Changing an antibody Fv against a DUF1876 domain-containing protein

The target, a DUF1876 domain-containing protein or one domain of it: MTTQHWNIDLSFEEDGTRTACKASLTGPNAPGVEGKGIARRNPGDTPDAKIGEELAAARACSELAHELVGRAAADVESHTHRPADIGM

The starting Fv: VH: EVQLVQSGAEVKKPGSSVKVSCKASGYVKTLNFIHWVRQAPGQSLEWIGYIDRSYGEADYNQKFKNRATLTVDNPTNTAYMELSSLRSEDTAFYYCVNFKIYISYWGQGTLVTVSS VL: DIQLTQSPSTLSASVGDRVTITCRASESLDKYGFSYLTWFQQKPGKAPKLLMYAADKLASGVPSRFSGSGSGTEFTLTISSLQPDDFATYYCQQSDAFGVSFGQGTKVEVK

Structure prediction before any mutation:
């Protein structure tokens, strides 16, 4: 039995009206994918960096999940030489 | 396989608007950010902006912020770029692009010609 | 607003030559151990094709005669032995958290 560990690193950049998050996947045999999420504050909203960070992080992780599915589909296709349809 | 297919060439008069479409096919769930880039004939690439297809949110290069509008129609997997108040210097090939870290998917380009 | 400046603007070369193209950024492109600098190849009438990413990593299907190096504000694309298929225009590109910039391009043409 083999155990593997992957890590997701969330990093943030902010410019006062927008928060960007990058979700980077690392670890042994991890595919080279990442996800990006951006959250915008509506005009007139009270500034709250925590809300922007939470939304941007959620969006980055969602994109990373879809990237992993796309990578898995590509890996199945290269193994079987047939189109793959892997859902989430 | 992911493909981005754009609408056909357009000829426009100064002061009018143009709307270019970009239809995505294949595994479209990884195409969240659709960027728009233009290139005047014989010139450099110029970034216009992006739209996040999942949330309908867009950001723009400041140069285009007051004239460009990016939208999406998710049922048809189609993104749109509209440029208003056209001038002759807006004559260019317009591309939709999805940038990933290790690959990029480009539309075939749409020539927009602005002339009297 | 990050500006990218390429040199040279045009380069005449022969098949077999070693070709070097430089890209300079107005501020550092290094963040969290990565250099956010990408190279594209473009041939006339076609969309750009991704060539290198993260400064020094080859895109899938790109021949090993292409290599990239650099960090911070200065980056280099090298073709170790130019082939007929390599006559094209090359662009450096950066993506930061909120925007994208391109260099002005370097045209590699037949001597």
């Amino acid at each position: 039995m083999t155990t593997q560990h992957w890590n997701i690193d969330l990093s943030f950049e902010e410019d006062g009206t927008r928060t960007a998050c990058k979700a980077s996947l690392t670890g042994p045999n991890a595919p080279g994918v990442e996800g990006k999420g951006i959250a915008r504050r509506n005009p007139g909203d009270t500034p709250d960096a925590k809300i922007g960070e939470e939304l941007a992080a959620a969006r980055a992780c969602s994109e990373l999940a879809h990237e992993l599915v796309g990578r898995a589909a590509a890996d199945v296709e290269s193994h079987t030489h047939r189109p793959a349809d892997i859902g989430m | 396989e992911v493909q981005l297919v754009q609408s056909g060439a357009e000829v426009k008069k100064p002061g009018s608007s143009v709307k270019v479409s970009c239809k995505a096919s294949g595994y479209v769930k990884t195409l969240n950010f659709i960027h728009w880039v233009r290139q005047a004939p014989g010139q450099s690439l110029e970034w216009i902006g992006y739209i996040d297809r999942s949330y309908g949110e867009a950001d723009y290069n400041q140069k285009f912020k007051n004239r460009a509008t990016l939208t999406v129609d998710n049922p048809t997997n189609t993104a749109y770029m509209e440029l208003s108040s056209l001038r002759s210097e807006d004559t260019a090939f317009y591309y939709c692009v999805n940038f990933k870290i290790y690959i990029s998917y480009w539309g075939q380009g749409t020539l927009v010609t602005v002339s009297s | 607003d990050i500006q990218l400046t390429q040199s040279p603007s045009t380069l005449s070369a022969s098949v077999g030559d070693r070709v070097t193209i430089t890209c300079r950024a107005s501020e550092s492109l290094d963040k969290y151990g990565f250099s956010y600098l990408t190279w594209f190849q473009q041939k006339p009438g076609k969309a750009p094709k991704l060539l290198m990413y993260a400064a020094d990593k080859l895109a899938s299907g790109v021949p090993s005669r292409f290599s990239g190096s650099g960090s911070g504000t200065e980056f280099t694309l090298t073709i170790s032995s130019l082939q007929p298929d390599d006559f094209a225009t090359y662009y450096c590109q950066q993506s930061d958290a909120f925007g994208v910039s391109f260099g002005q391009g370097t045209k590699v043409e037949v001597k």

The site spans strands bearing Glu13, Arg18, Lys22, Lys36, Ile38 and Arg40, and a helical stretch bearing Arg59, Glu63, His66 and Glu67. Target residues have no prefix, while H: and L: mark the binder's heavy and light chains, each numbered sequentially. All structures and binding outcomes here are computed, not measured. Each candidate is compared with the baseline, the best design so far.

Introduced into CDR-H2, arginine in place of H:Asp59 gives a severely compromised predicted affinity. The aspartate forms salt bridges with Arg18 and Arg40, whereas the candidate has no reliable pose. A positive charge beside these arginines probably turns attraction into repulsion.

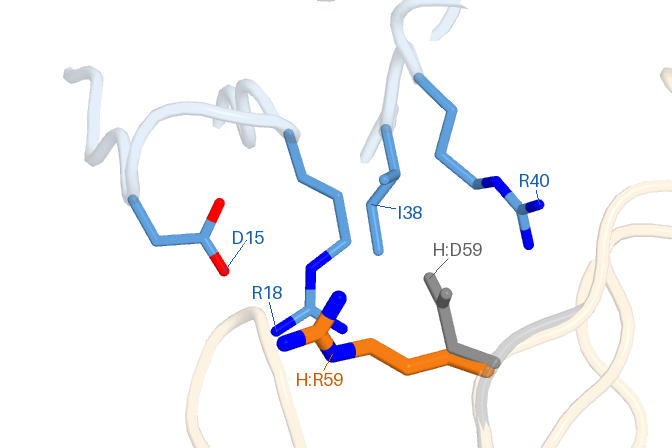
Arginine in place of H:Asp59, overlaid on the earlier pose near Asp15, Arg18, Ile38 and Arg40, with the old side chain gray, the new one orange and target residues blue. Throughout, dashed lines are the polar contacts of just the one model drawn; a bond that most other predictions lack is treated as absent in the text.

With alanine in place of H:Lys29, the complex is predicted to form far less readily. The lysine in CDR-H1 lies against His66, and without it no dependable pose emerges. A methyl group may be too short to cover the histidine ring.

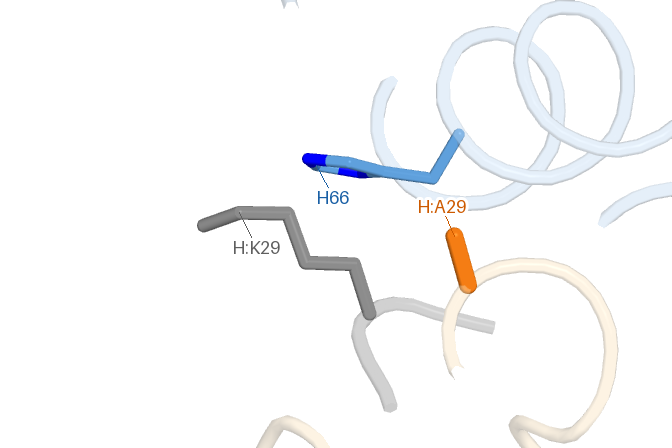
Alanine in place of H:Lys29, shown with His66.

Combining alanine in place of H:Glu57, tyrosine in place of L:Phe34 and lysine in place of L:Phe98 sharply reduces predicted binding. In the baseline, H:Glu57 pairs with Arg59, L:Phe98 covers Glu13 to Asp15 and Arg18 to Ala20, and L:Phe34 has no steady contact. The candidate's pose is uncertain. Losing either the acid or the CDR-L3 ring could be costly, but the effects cannot be separated.

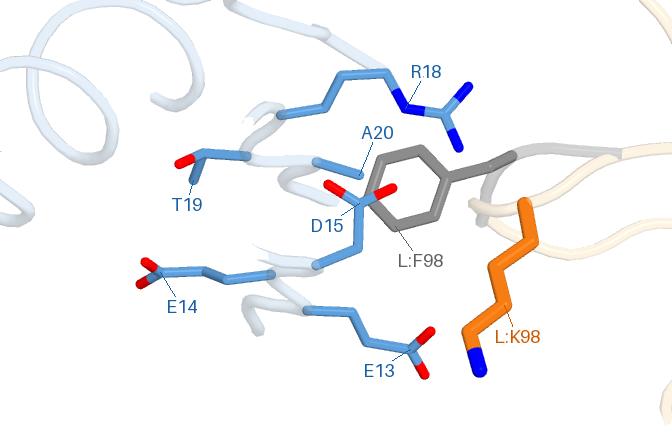
Lysine in place of L:Phe98, overlaid on the earlier pose near Glu13 to Asp15 and Arg18 to Ala20.

Introduced together, phenylalanine in place of both H:Asn32 and H:Tyr55 and glutamate in place of H:Asp59 give a much weaker modelled affinity. Originally H:Asn32 grazes Glu63 and H:Tyr55 leans on Arg59, but the candidate cannot be placed reliably. Retaining the negative charge at position 59 does not suffice in this combination.

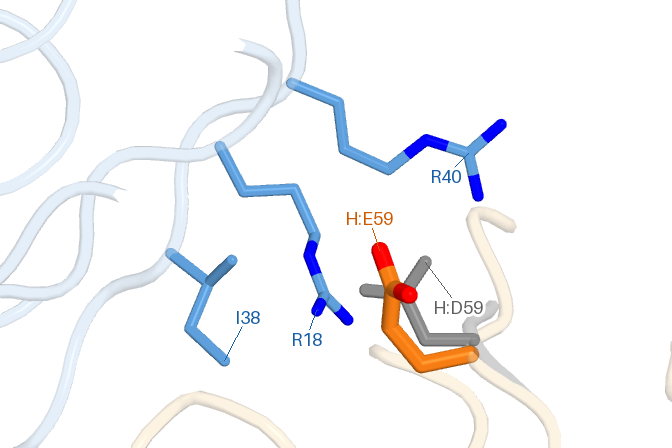
Glutamate in place of H:Asp59, overlaid on the earlier pose near Arg18, Ile38 and Arg40.

With leucine in place of L:Tyr32, the complex is predicted to form more readily. The tyrosine in CDR-L1 rests on Ser11, while leucine only brushes Asp9, Ser11 and Ser24. Elsewhere, H:Tyr102 gains contact with Arg71. The smaller side chain may let the Fv settle differently, though local contacts do not explain the gain. This becomes the baseline.

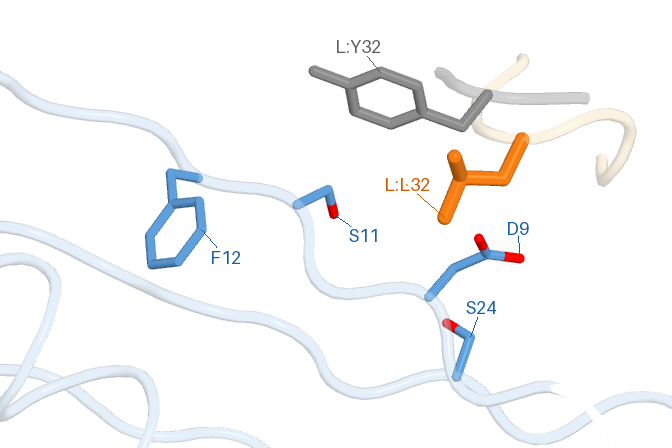
Leucine in place of L:Tyr32, shown with Asp9, Ser11, Phe12 and Ser24.

What proline in place of H:Asn32 does is greatly reduce predicted binding. The asparagine only skims Glu63, yet the candidate has no trustworthy pose. Proline restricts the backbone and cannot donate a hydrogen bond, so it may distort CDR-H1.

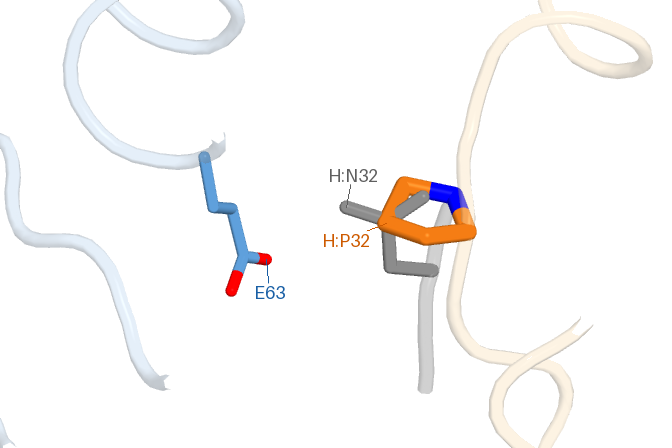
Proline in place of H:Asn32, shown with Glu63.

Glycine in place of L:Phe98 gives a far poorer predicted affinity. The ring's broad footprint now includes Ile38, and glycine leaves the pose unresolved. This single change suggests that the side chain anchors CDR-L3 on the strands.

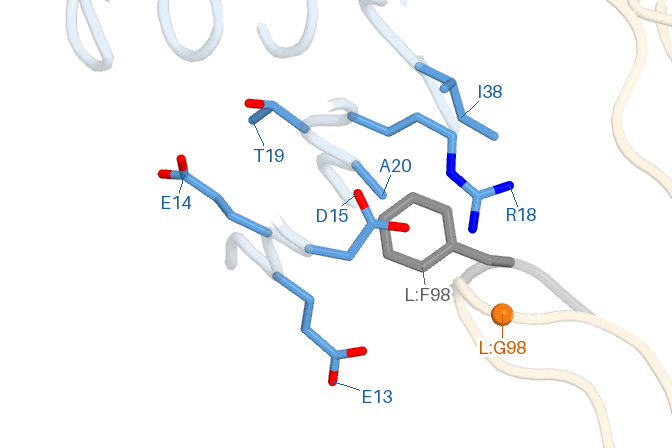
Glycine in place of L:Phe98, overlaid on the earlier pose near Glu13 to Asp15, Arg18 to Ala20 and Ile38.

With histidine in place of H:Phe33, the complex is expected to form much less readily. Phenylalanine touches Lys36, Ile38 and Glu63, while histidine yields no convincing pose. A smaller, polar ring probably suits Ile38 and the hydrocarbon stem of Lys36 poorly.

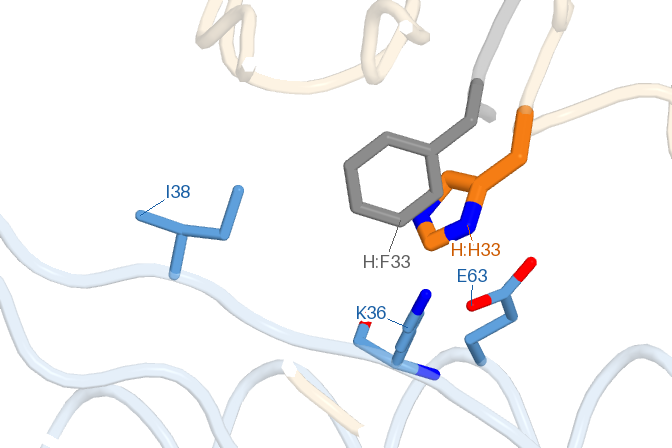
Histidine in place of H:Phe33, shown with Lys36, Ile38 and Glu63.

Asparagine in place of H:Tyr27 reduces predicted binding. Although the tyrosine meets Val69 and Gly70 in the starting design, it has no steady contact in this baseline, and neither does asparagine. H:Asn32 gains a hydrogen bond to Glu63, but H:Lys29 loses His66 and H:Thr30 loses His66 and Glu67. The ring may help position its loop against the helix.

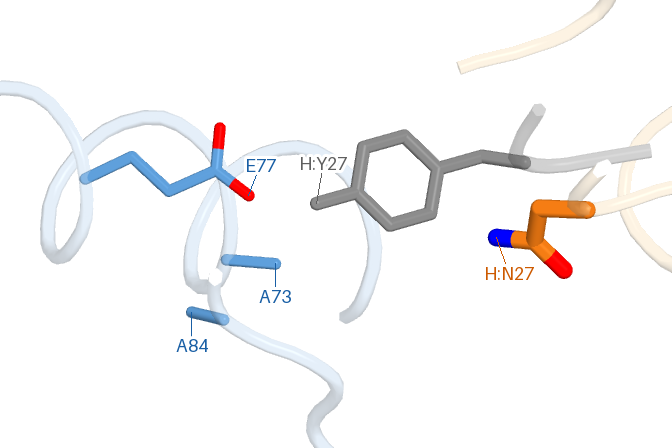
Asparagine in place of H:Tyr27, shown with Ala73, Glu77 and Ala84.

Introduced into the binder, leucine in place of H:Glu57 gives a badly compromised modelled affinity. The glutamate now forms salt bridges with both Arg40 and Arg59, and the candidate finds no reliable pose. Leucine offers similar bulk without charge, so these arginines seem to need an acidic partner.

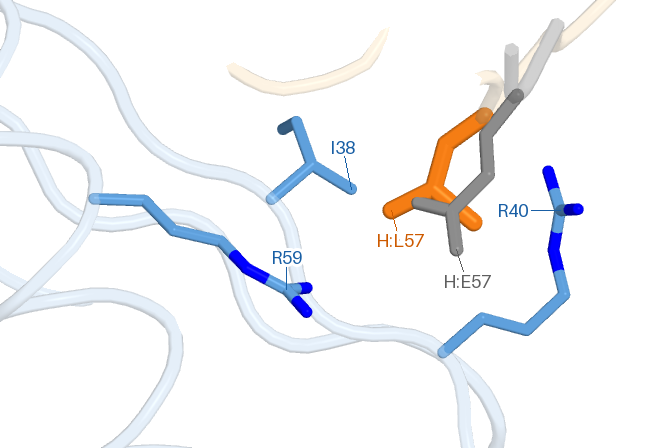
Leucine in place of H:Glu57, shown with Ile38, Arg40 and Arg59.

With tryptophan in place of L:Tyr36, leucine in place of L:Asp96 and tyrosine in place of L:Phe98, the complex is predicted to form far less readily. In the baseline, L:Tyr36 hydrogen-bonds to Glu34, L:Asp96 has a backbone hydrogen bond with Lys36, and L:Phe98 covers its broad patch. The new pose is uncertain. Crowding is plausible, but no single change can be blamed.

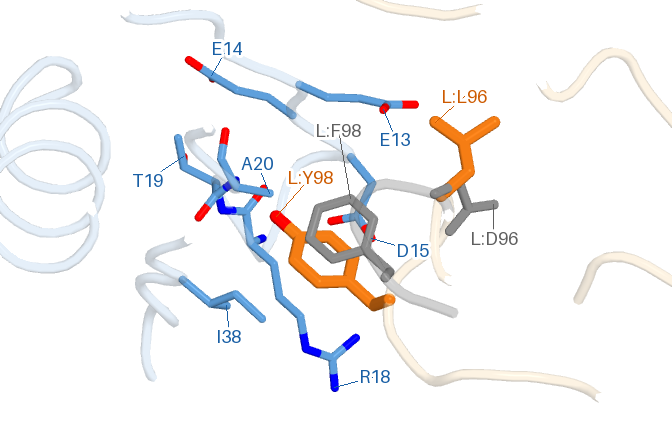
Tyrosine in place of L:Phe98 and leucine in place of L:Asp96, shown with Glu13 to Asp15, Arg18 to Ala20 and Ile38.

What valine in place of L:Gly33 does is boost predicted binding. Glycine has no steady contact, whereas valine nestles against Ser11, Glu13 and Lys22, with backbone hydrogen bonds to the latter two. L:Phe34 also reaches Glu13, and H:Tyr27 bonds to the backbone of His66. The branched side chain probably fills space and steadies CDR-L1, outweighing losses that include the salt bridge from L:Lys31 to Glu13. The valine joins the baseline.

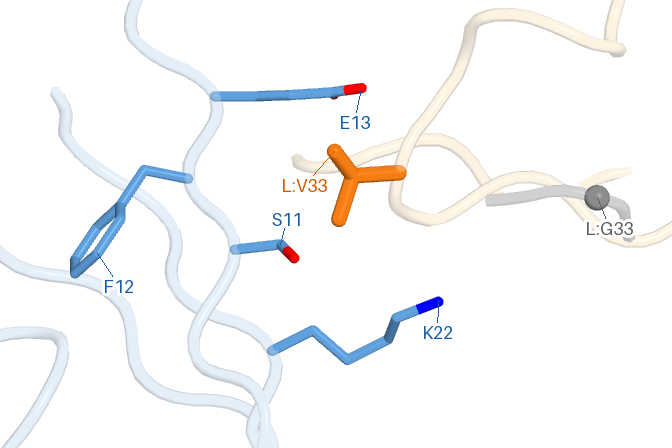
Valine in place of L:Gly33, with the old binder overlaid on the new pose near Ser11, Phe12, Glu13 and Lys22.

Introduced together, tyrosine in place of H:Lys29, histidine in place of H:Thr30 and lysine in place of H:Ile101 give an improved predicted affinity. Tyrosine keeps the contact with His66. Histidine gives up threonine's contact with His66 but keeps Glu67 and adds a hydrogen bond to it. Lysine merely grazes Glu34, where isoleucine sat closely, and L:Tyr36 loses its bond to that residue. A better fit to the helix is plausible, though no change can claim the gain alone. All three enter the baseline.

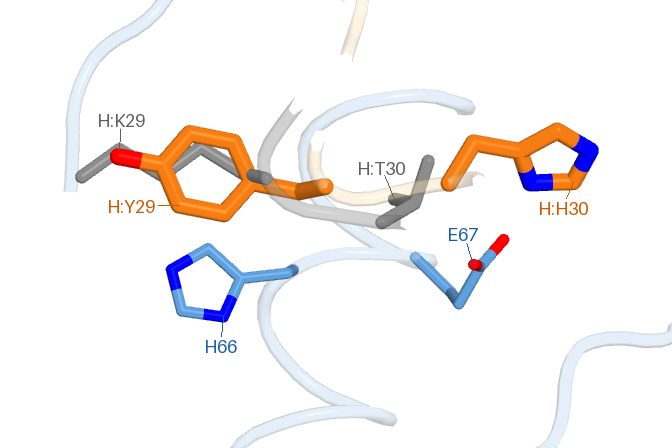
Histidine in place of H:Thr30 and tyrosine in place of H:Lys29, shown with His66 and Glu67.

With tyrosine in place of H:Asp59, the complex is expected to form much less readily. The ring touches Arg18 and Arg40 but forfeits the salt bridges, and a new one between H:Lys100 and Glu63 does not compensate. Contact alone apparently cannot replace charge pairing here.

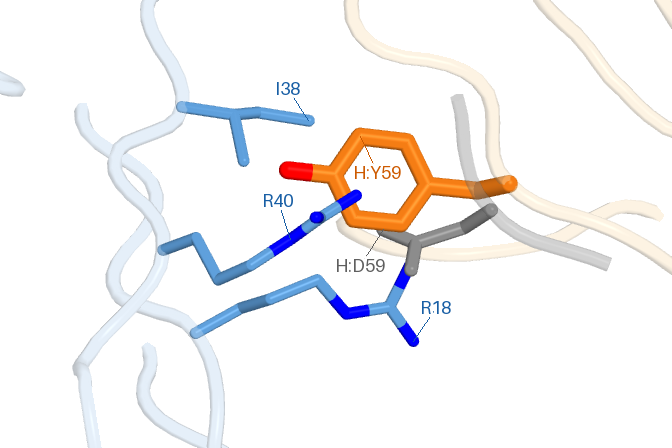
Tyrosine in place of H:Asp59, shown with Arg18, Ile38 and Arg40.

Tryptophan in place of L:Phe34 leaves predicted binding about as it was. Phenylalanine now lies against Glu13, Ala20, Cys21, Lys22 and Lys36, and tryptophan meets the same residues. The larger ring seems to fit without adding much, so the baseline keeps phenylalanine.

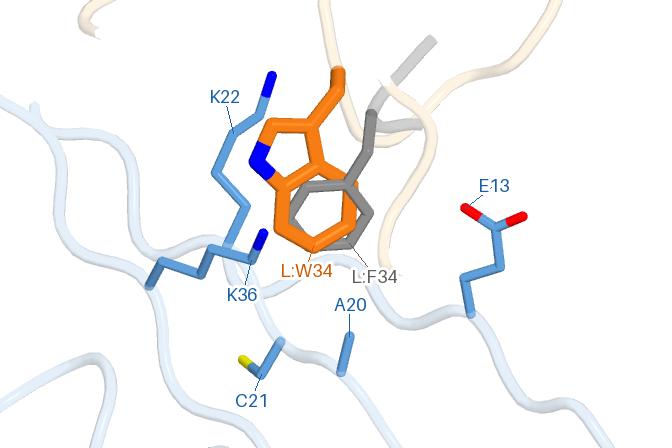
Tryptophan in place of L:Phe34, shown with Glu13, Ala20, Cys21, Lys22 and Lys36.

Introduced into the binder, methionine in place of H:Asn32 gives a weaker predicted affinity. Asparagine hydrogen-bonds to Glu63, while methionine rests against it and bonds through the backbone. H:His30 also loses its hydrogen bond to Glu67. A small polar side chain probably suits this acidic stretch better.

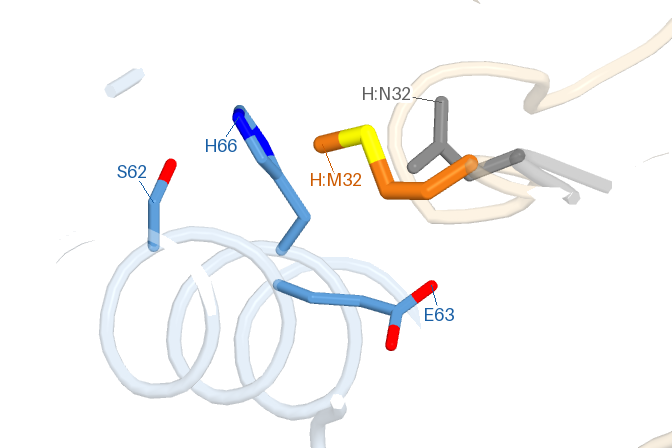
Methionine in place of H:Asn32, shown with Ser62, Glu63 and His66.

With valine in place of H:Tyr50, asparagine in place of H:Tyr55 and serine in place of H:Asp59, the complex is predicted to form far less readily. Valine loses the contact with Ile38, and asparagine only brushes Ile38 and Arg59, where tyrosine leaned on the arginine. Serine trades salt bridges for hydrogen bonds to Arg18 and Arg40, and H:Glu57 loses its pairing with Arg59. Reduced ring contact and charge pairing may both contribute.

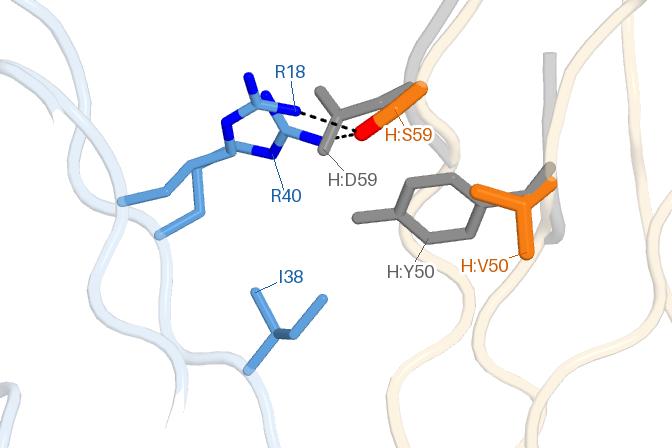
Serine in place of H:Asp59 and valine in place of H:Tyr50, shown with Arg18, Ile38 and Arg40.

The best design carries L:Leu32, L:Val33, H:Tyr29, H:His30 and H:Lys101. It has a confidently modelled interface and is predicted to bind far better than the starting Fv.

Its sequence: VH: EVQLVQSGAEVKKPGSSVKVSCKASGYVYHLNFIHWVRQAPGQSLEWIGYIDRSYGEADYNQKFKNRATLTVDNPTNTAYMELSSLRSEDTAFYYCVNFKKYISYWGQGTLVTVSS VL: DIQLTQSPSTLSASVGDRVTITCRASESLDKLVFSYLTWFQQKPGKAPKLLMYAADKLASGVPSRFSGSGSGTEFTLTISSLQPDDFATYYCQQSDAFGVSFGQGTKVEVK

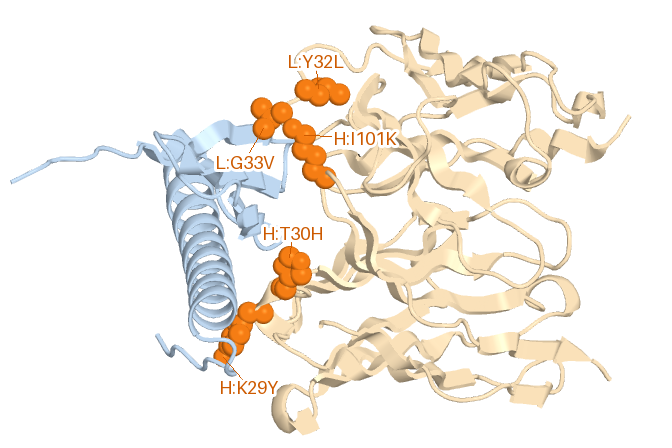
The final complex, with the target pale blue, the binder pale orange and side chains that differ from the start as orange spheres.

The predictions favor acids at H:Glu57 and H:Asp59, facing the patch of Arg18, Arg40 and Arg59. Around Ile38 they favor the nonpolar rings of H:Phe33 and L:Phe98, with H:Tyr50 and H:Tyr55 retained nearby, though those tyrosines are never changed alone. Near Ser11, Glu13 and Lys22, they prefer the compact aliphatic L:Leu32 and L:Val33, followed by either phenylalanine or tryptophan at light-chain position 34.

Along the helix, the favored design sets H:Tyr27 and H:Tyr29 against His66, offers hydrogen bonds from H:Asn32 to Glu63 and from H:His30 to Glu67, and pairs H:Lys100 with Glu67. The predictions argue against removing or reversing the CDR-H2 negative charges, stripping the side chain from L:Phe98, making H:Phe33 polar, shrinking the residues beside His66, or putting proline or methionine in place of H:Asn32.